The target is a Roadblock/LAMTOR2 domain-containing protein from Chloroflexineae.

Target sequence: MNVTTILNETITSVKGAQFAGIVGTDGLGVAMAYHPATAELDLDIELAELELAELASRATAAAARIGAGFVRDLVIETDVLLMLAIQIMPGYYGVLGVLSEMANLGKARFALQAMVERLRTEL

Starting nanobody, numbered sequentially along the chain: EVQLLESGGGEVQPGGSLRLSCAASGFAFSSYWTSWYRQAPGKQREWVSTILSEGFTFYAESVKGRFTISRDNAKNTLYLQMSSLRAEDTAVYYCAKLDLEDGYPRKDTKKYWGQGTLVTVKP

Here is the predicted structure of the unmutated complex.
Amino acid sequence: MNVTTILNETITSVKGAQFAGIVGTDGLGVAMAYHPATAELDLDIELAELELAELASRATAAAARIGAGFVRDLVIETDVLLMLAIQIMPGYYGVLGVLSEMANLGKARFALQAMVERLRTEL
Amino acid sequence: EVQLLESGGGEVQPGGSLRLSCAASGFAFSSYWTSWYRQAPGKQREWVSTILSEGFTFYAESVKGRFTISRDNAKNTLYLQMSSLRAEDTAVYYCAKLDLEDGYPRKDTKKYWGQGTLVTVKP
């Protein structure tokens, strides 16, 4: 499937990437891919996806209430994960999670933007 | 019964190459994630590489660019081509089947192991 290929290629292109996917603002994941090494980590990656979708939904609502338009991207850096979301189309976000100790924000953002551009042509 | 049998280990000089093989039986080989792990003396077993059911490959940073995972689905055989070998690559190498056809790899995902094959890179 072209979507799964795009997600997996994004993960392999970013050092430390643990997951990449498409989430809806209703909080449901549309498609997700995971780095196999996540099985060796003590992280709840499935919950991280759900929480990131929730935050994107709330950020979208907040931007609308203040008249600021759409949320273009969202960046959350914690002690363990750098998490990014970039809008694919209204209601859908591309997401990328990267281990903070290995992350380069600029490279992660560039890769996620490229992933989102590829997904727009396939969706 | 799931069976995994590694072969191809041996002694090699630094900079050398080896190809490991893992003969698999007792499951639908092409439908599961299969991996290589290694365990150096006195250390915990560590992940090396995985090939997904759809054929994408992933590598630990310590071996990326030097090791290549592949498989032959007709022969139910997993391979690890190792090149540019270093002393720190000395370990018992294990083939593993993750009990995961699709979905999120979890900490408690059951793994099936082979008996291992020893690779020694001389100092």

No experiment stands behind the structures or binding outcomes described here; all are predictions.

## Design 1: F58->N

Introducing F58->N into CDR2 lowers predicted affinity relative to the parent, the best design so far, here the starting nanobody. Neither molecule is placed reliably on the target, so contacts cannot explain the loss. F58 stays.

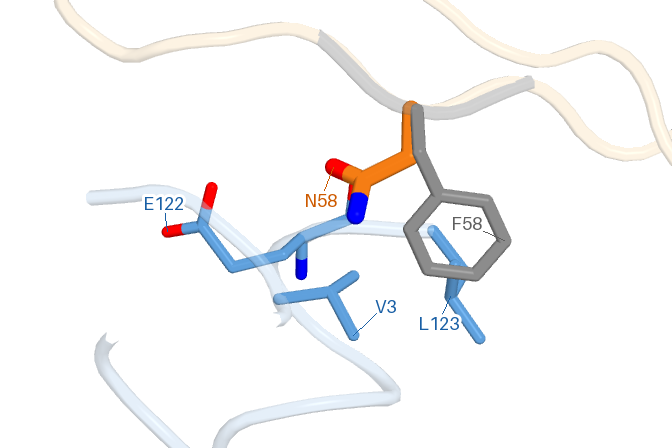
F58->N near target V3, E122 and L123, with the old binder laid onto the new pose; the old side chain is gray, the new one orange and target residues blue. Each close-up shows one of several predicted models, with close polar atoms joined by dashes; the text goes by what most predictions agree on, which may be fewer bonds.

## Design 2: Y104->R

With Y104->R in CDR3, modelled binding comes out far stronger than for the parent. A defined complex now emerges, in which R104 hydrogen-bonds to target Y34, lies against Y34 and E46, and forms a salt bridge with E49. Arginine probably suits this aromatic and acidic patch because it offers both a long packing surface and a positive tip. This design becomes the parent.

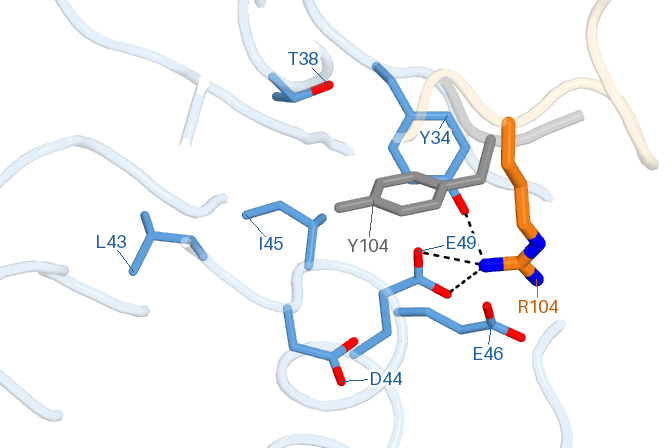
Y104->R among target residues including Y34, E46 and E49.

## Design 3: R106->G

Given R106->G in CDR3, predicted binding drops sharply. The parent's R106 forms a salt bridge with target E46, whereas the variant has no dependable binding mode. Glycine removes the charge and may also loosen the loop that presents R104. R106 is retained.

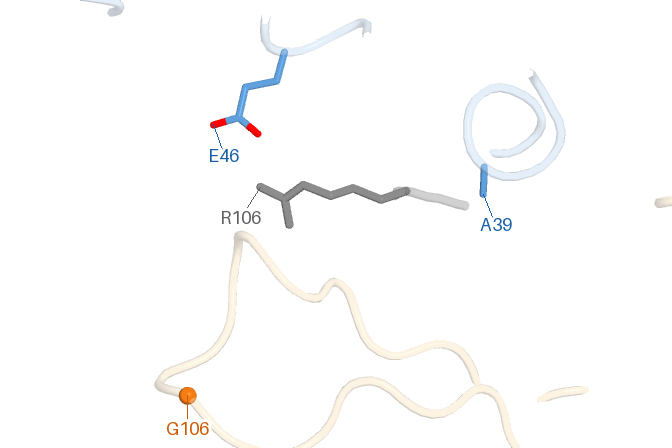
R106->G near target A39 and E46, with the variant laid onto the parent's pose.

## Design 4: F29->V and K111->R

Computed affinity after F29->V in CDR1 and K111->R in CDR3 stands above the parent's. Position 29 makes no lasting target contact with either side chain. R111 preserves the lysine's salt bridge to target E40 and adds a hydrogen bond to the backbone of target A39. Arginine's extra hydrogen-bond donors offer a plausible explanation, although neither swap is tested alone. Both are carried forward.

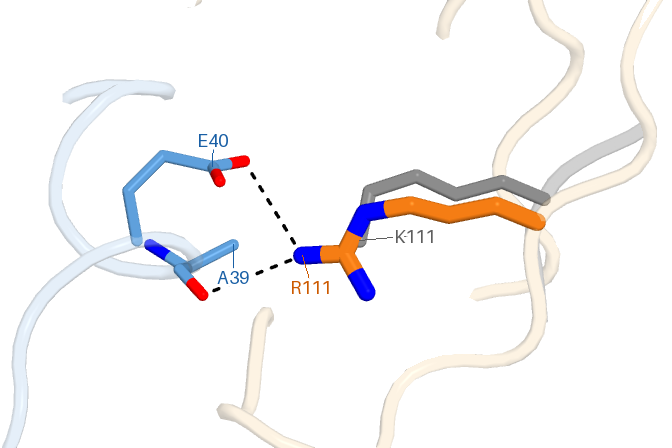
K111->R beside target A39 and E40.

## Design 5: A28->T

The binder bearing A28->T in CDR1 is predicted to perform like the parent. Neither alanine nor threonine engages the target steadily, which probably explains the tolerance. The parent keeps A28.

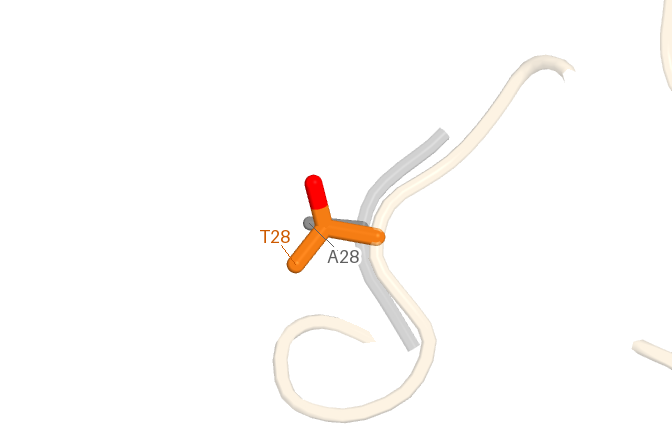
A28->T, with no target residue close enough to draw.

## Design 6: E54->Y

Next to the parent, the CDR2 variant E54->Y is predicted to bind far worse. Tyrosine keeps the glutamate's packing against target T4 and adds a hydrogen bond to target N8. Elsewhere, binder F56 shifts from target T5 to T12, while binder F58 and R104 gain contact with target N8 and I45, respectively. Framework Y37, however, loses its hydrogen bond and packing with target E40. The rearrangement may cost more than the new contacts return, and the swap is set aside.

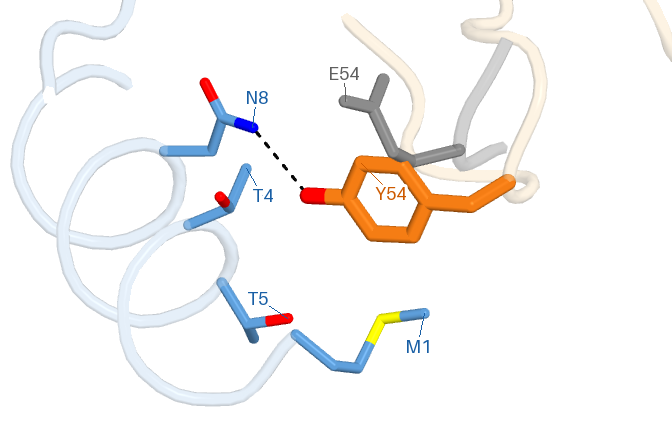
E54->Y near target M1, T4, T5 and N8.

## Design 7: W33->L, R104->K and P105->Q

Introducing W33->L in CDR1 with R104->K and P105->Q in CDR3 greatly lowers expected affinity. In the parent, W33 rests on target P36, P105 on target Y34 and A39, and R104 pairs with target E46 and E49. The variant cannot be placed reliably. Lysine preserves the charge, but that is evidently insufficient when shape changes at all three sites. No single swap can be blamed, and none is kept.

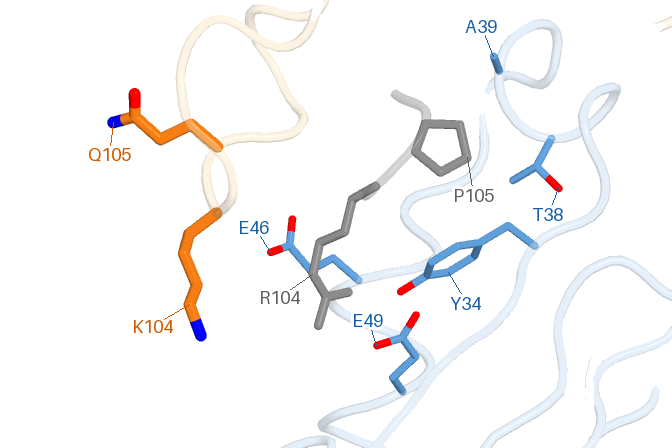
R104->K and P105->Q laid onto the parent's pose, near target Y34, A39, E46 and E49.

## Design 8: E54->S and F56->H

With E54->S and F56->H in CDR2, predicted binding comes out weaker than for the parent. The short serine gives up contact with target T4. Histidine meets target N8 and E9 where phenylalanine meets T5 and N8, and binder F58 also reaches N8. Smaller side chains may cover this helix less well, though their effects cannot be separated. The parent stands.

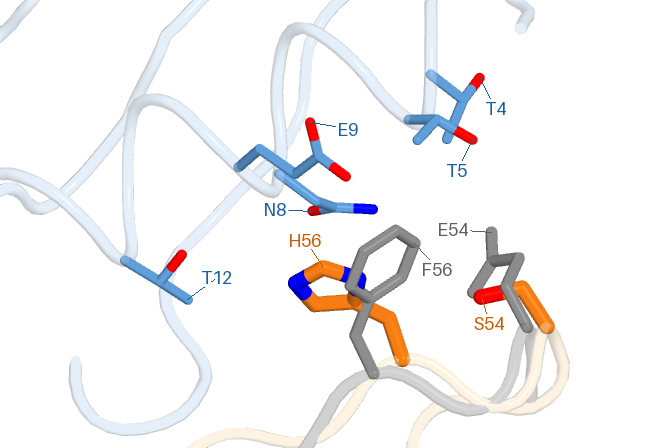
E54->S and F56->H along target T4, T5, N8, E9 and T12.

## Design 9: W33->Y, F58->S and P105->W

Given W33->Y, F58->S and P105->W, one in each CDR, modelled binding drops steeply, and no convincing complex remains. The parent's F58 lies against target I11, T12, H35 and P36, a surface serine is too small to cover. The other swaps shrink the ring on target P36 and add bulk beside target Y34 and A39. Any could contribute, and all are discarded.

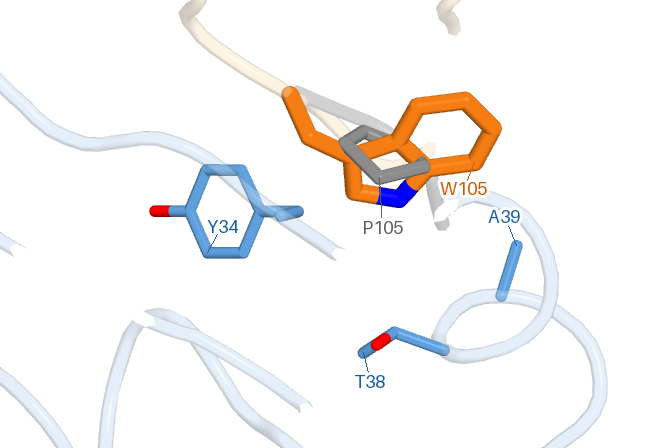
P105->W beside target Y34, T38 and A39.

## Design 10: R104->M

Predicted affinity after R104->M stands below the parent's. Methionine still lies against target Y34 and E46 and also reaches I45, but the hydrogen bond to Y34 and the salt bridges to E46 and E49 disappear. A flexible nonpolar chain thus seems sufficient to hold the pose, while arginine's charged tip adds to the modelled affinity. R104 stays.

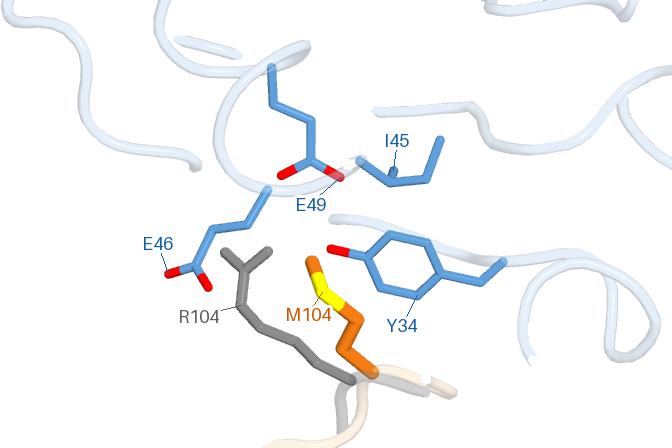
R104->M among target Y34, I45, E46 and E49.

## Design 11: T50->M, G103->Y and K107->M

The binder bearing T50->M in CDR2 with G103->Y and K107->M in CDR3 is predicted to underperform the parent by a wide margin. In the parent, T50 touches target P36, G103 grazes target Y34, and K107 forms a salt bridge with target D42. The variant finds no settled orientation. Crowding at the two small residues or loss of the charge pair could be responsible. None of the swaps is kept.

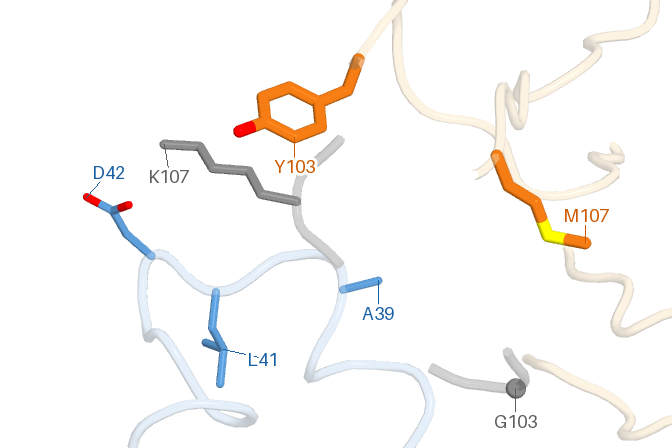
G103->Y and K107->M laid onto the parent's pose, near target A39, L41 and D42.

## Design 12: Y32->H and E54->Y

Next to the parent, the variant with Y32->H and E54->Y is expected to bind far worse. Position 32 in CDR1 has no persistent target contact before or after. Y54 again touches target T4 and hydrogen-bonds to N8, as binder F56 trades target T5 for T12 and binder F58 gains target N8. This time binder Y37 loses nothing, so its lost contacts in design 6 cannot account for both results. The contacts leave the penalty unexplained, and the parent stands.

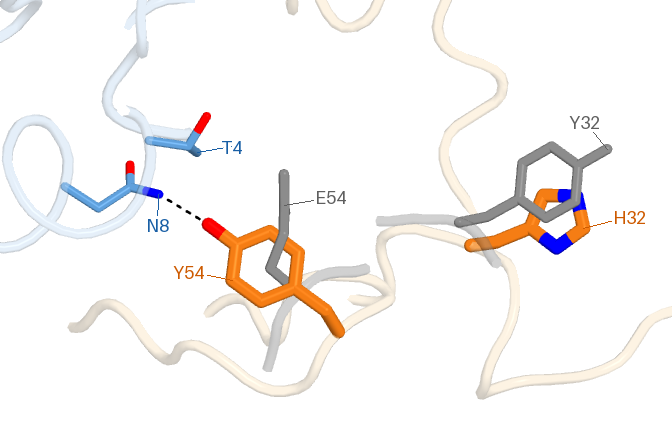
E54->Y and Y32->H, with target T4 and N8.

## Design 13: Y32->H, E54->Y and L98->W

Introducing Y32->H, E54->Y and L98->W raises predicted affinity above the parent's. Only the CDR3 swap L98->W distinguishes this design from the previous one, so it accounts for the recovery. Leucine makes no steady contact, whereas tryptophan reaches target P36 and A39, probably filling space over these nonpolar residues.

The CDR2 contacts shift as before. The gain comes even though binder Y37 and P105 lose packing against target E40 and A39, respectively, and binder D102 approaches the like charge of target E46. All three swaps enter the new parent.

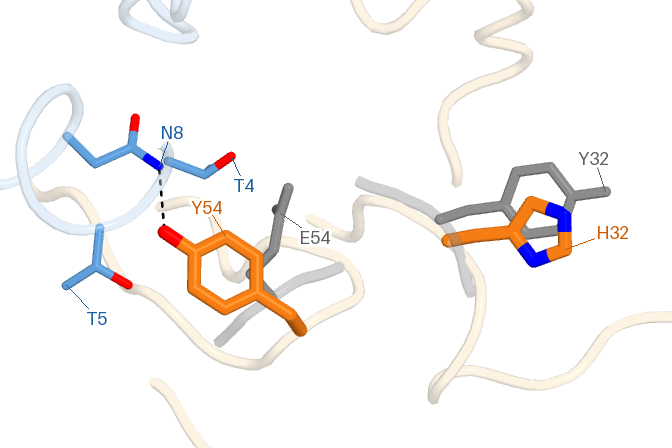
E54->Y and Y32->H, with target T4, T5 and N8.

## Design 14: V29->F, Y54->E and R104->Y

With the reversions V29->F, Y54->E and R104->Y, computed binding comes out far weaker than for the parent. Position 29 still lacks steady contact. E54 loses the hydrogen bond to target N8, the neighboring CDR2 contacts revert, and framework E61 leaves target K15. Y104 lies against target Y34 and E46 and hydrogen-bonds to E49, but forms no salt bridges. Designs 2 and 10 make the lost arginine the likeliest cause, though it is not isolated here. The parent is unchanged.

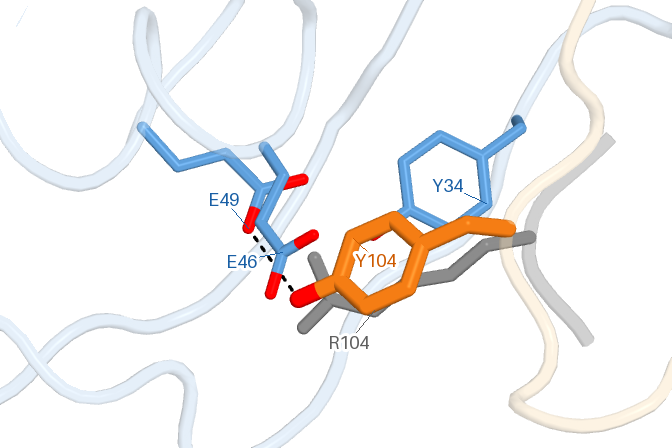
R104->Y beside target Y34, E46 and E49.

## Design 15: W33->Y and F58->M

Given W33->Y and F58->M, predicted binding drops markedly. Y33 loses the tryptophan's contact with target P36, while M58 keeps most of the phenylalanine's partners but misses target I11. Despite some new contacts elsewhere, binder R104 loses its hydrogen bond to target Y34 and its salt bridge to E49. One or both original rings may therefore help align the wider interface, and both are retained.

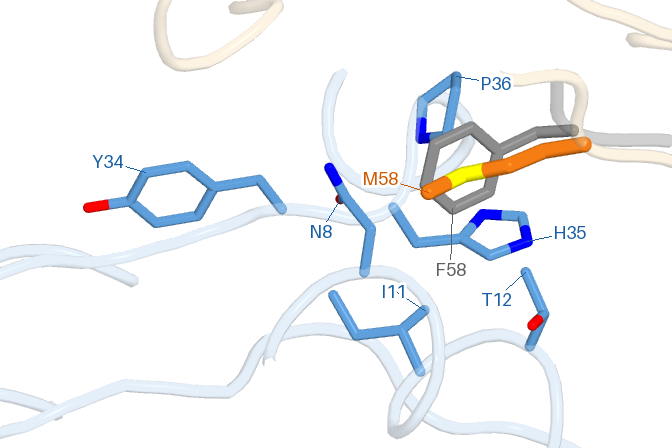
F58->M among target N8, I11, T12, Y34, H35 and P36.

## Design 16: W33->R, Y54->F and R111->E

Modelled affinity after W33->R, Y54->F and R111->E stands far below the parent's, and the pose becomes uncertain. The swaps put a charge in place of the ring on target P36, remove the hydroxyl from the residue that hydrogen-bonds to target N8, and reverse the charge facing target E40. Each is a plausible cost, and none is adopted.

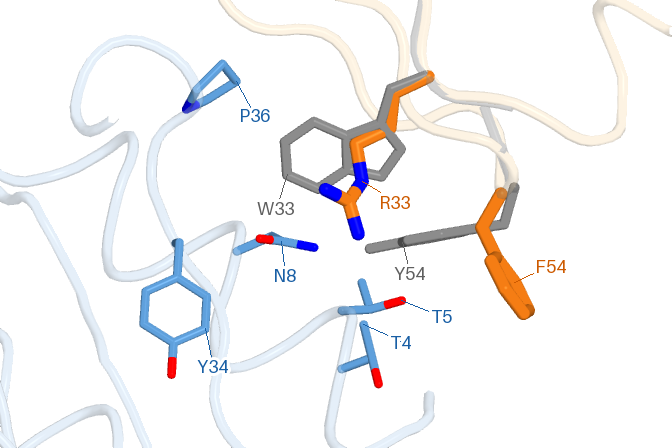
Y54->F and W33->R laid onto the parent's pose, near target T4, N8, Y34 and P36.

## What the target favors

The best overall is design 13, predicted to bind far better than the start, with a confidently modelled interface. It carries F29->V, Y32->H, E54->Y, L98->W, Y104->R and K111->R.

Final sequence: EVQLLESGGGEVQPGGSLRLSCAASGFAVSSHWTSWYRQAPGKQREWVSTILSYGFTFYAESVKGRFTISRDNAKNTLYLQMSSLRAEDTAVYYCAKWDLEDGRPRKDTKRYWGQGTLVTVKP

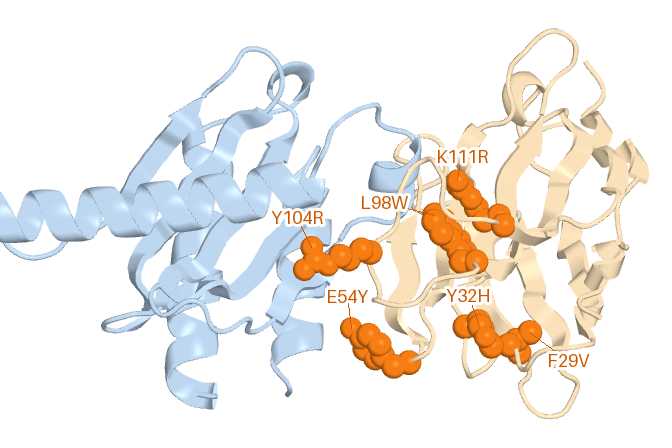
The final complex, with the target pale blue, the binder pale orange and side chains that differ from the start as orange spheres.

The predictions favor positive CDR3 side chains facing the target's acidic residues: R104 against target E46 and E49, R106 against E46, K107 against D42 and R111 against E40. Single swaps support arginine at 104 and 106, while the evidence for 107 and 111 comes from combined swaps.

They also favor broad aromatic packing around target P36, supplied by binder W33, W47, F58 and W98, with the small T50 alongside. Binder F56 covers the helix bearing target N8 and T12, and binder P105 rests against target Y34. Y54 and H32 accompany W98 without any demonstrated benefit of their own; without W98, Y54 is strongly disfavored.

The changes to avoid, on these predictions, are neutralizing or reversing the positive CDR3 charges, replacing the aromatics at binder positions 33 and 58, and, less certainly, enlarging positions 50, 103 and 105.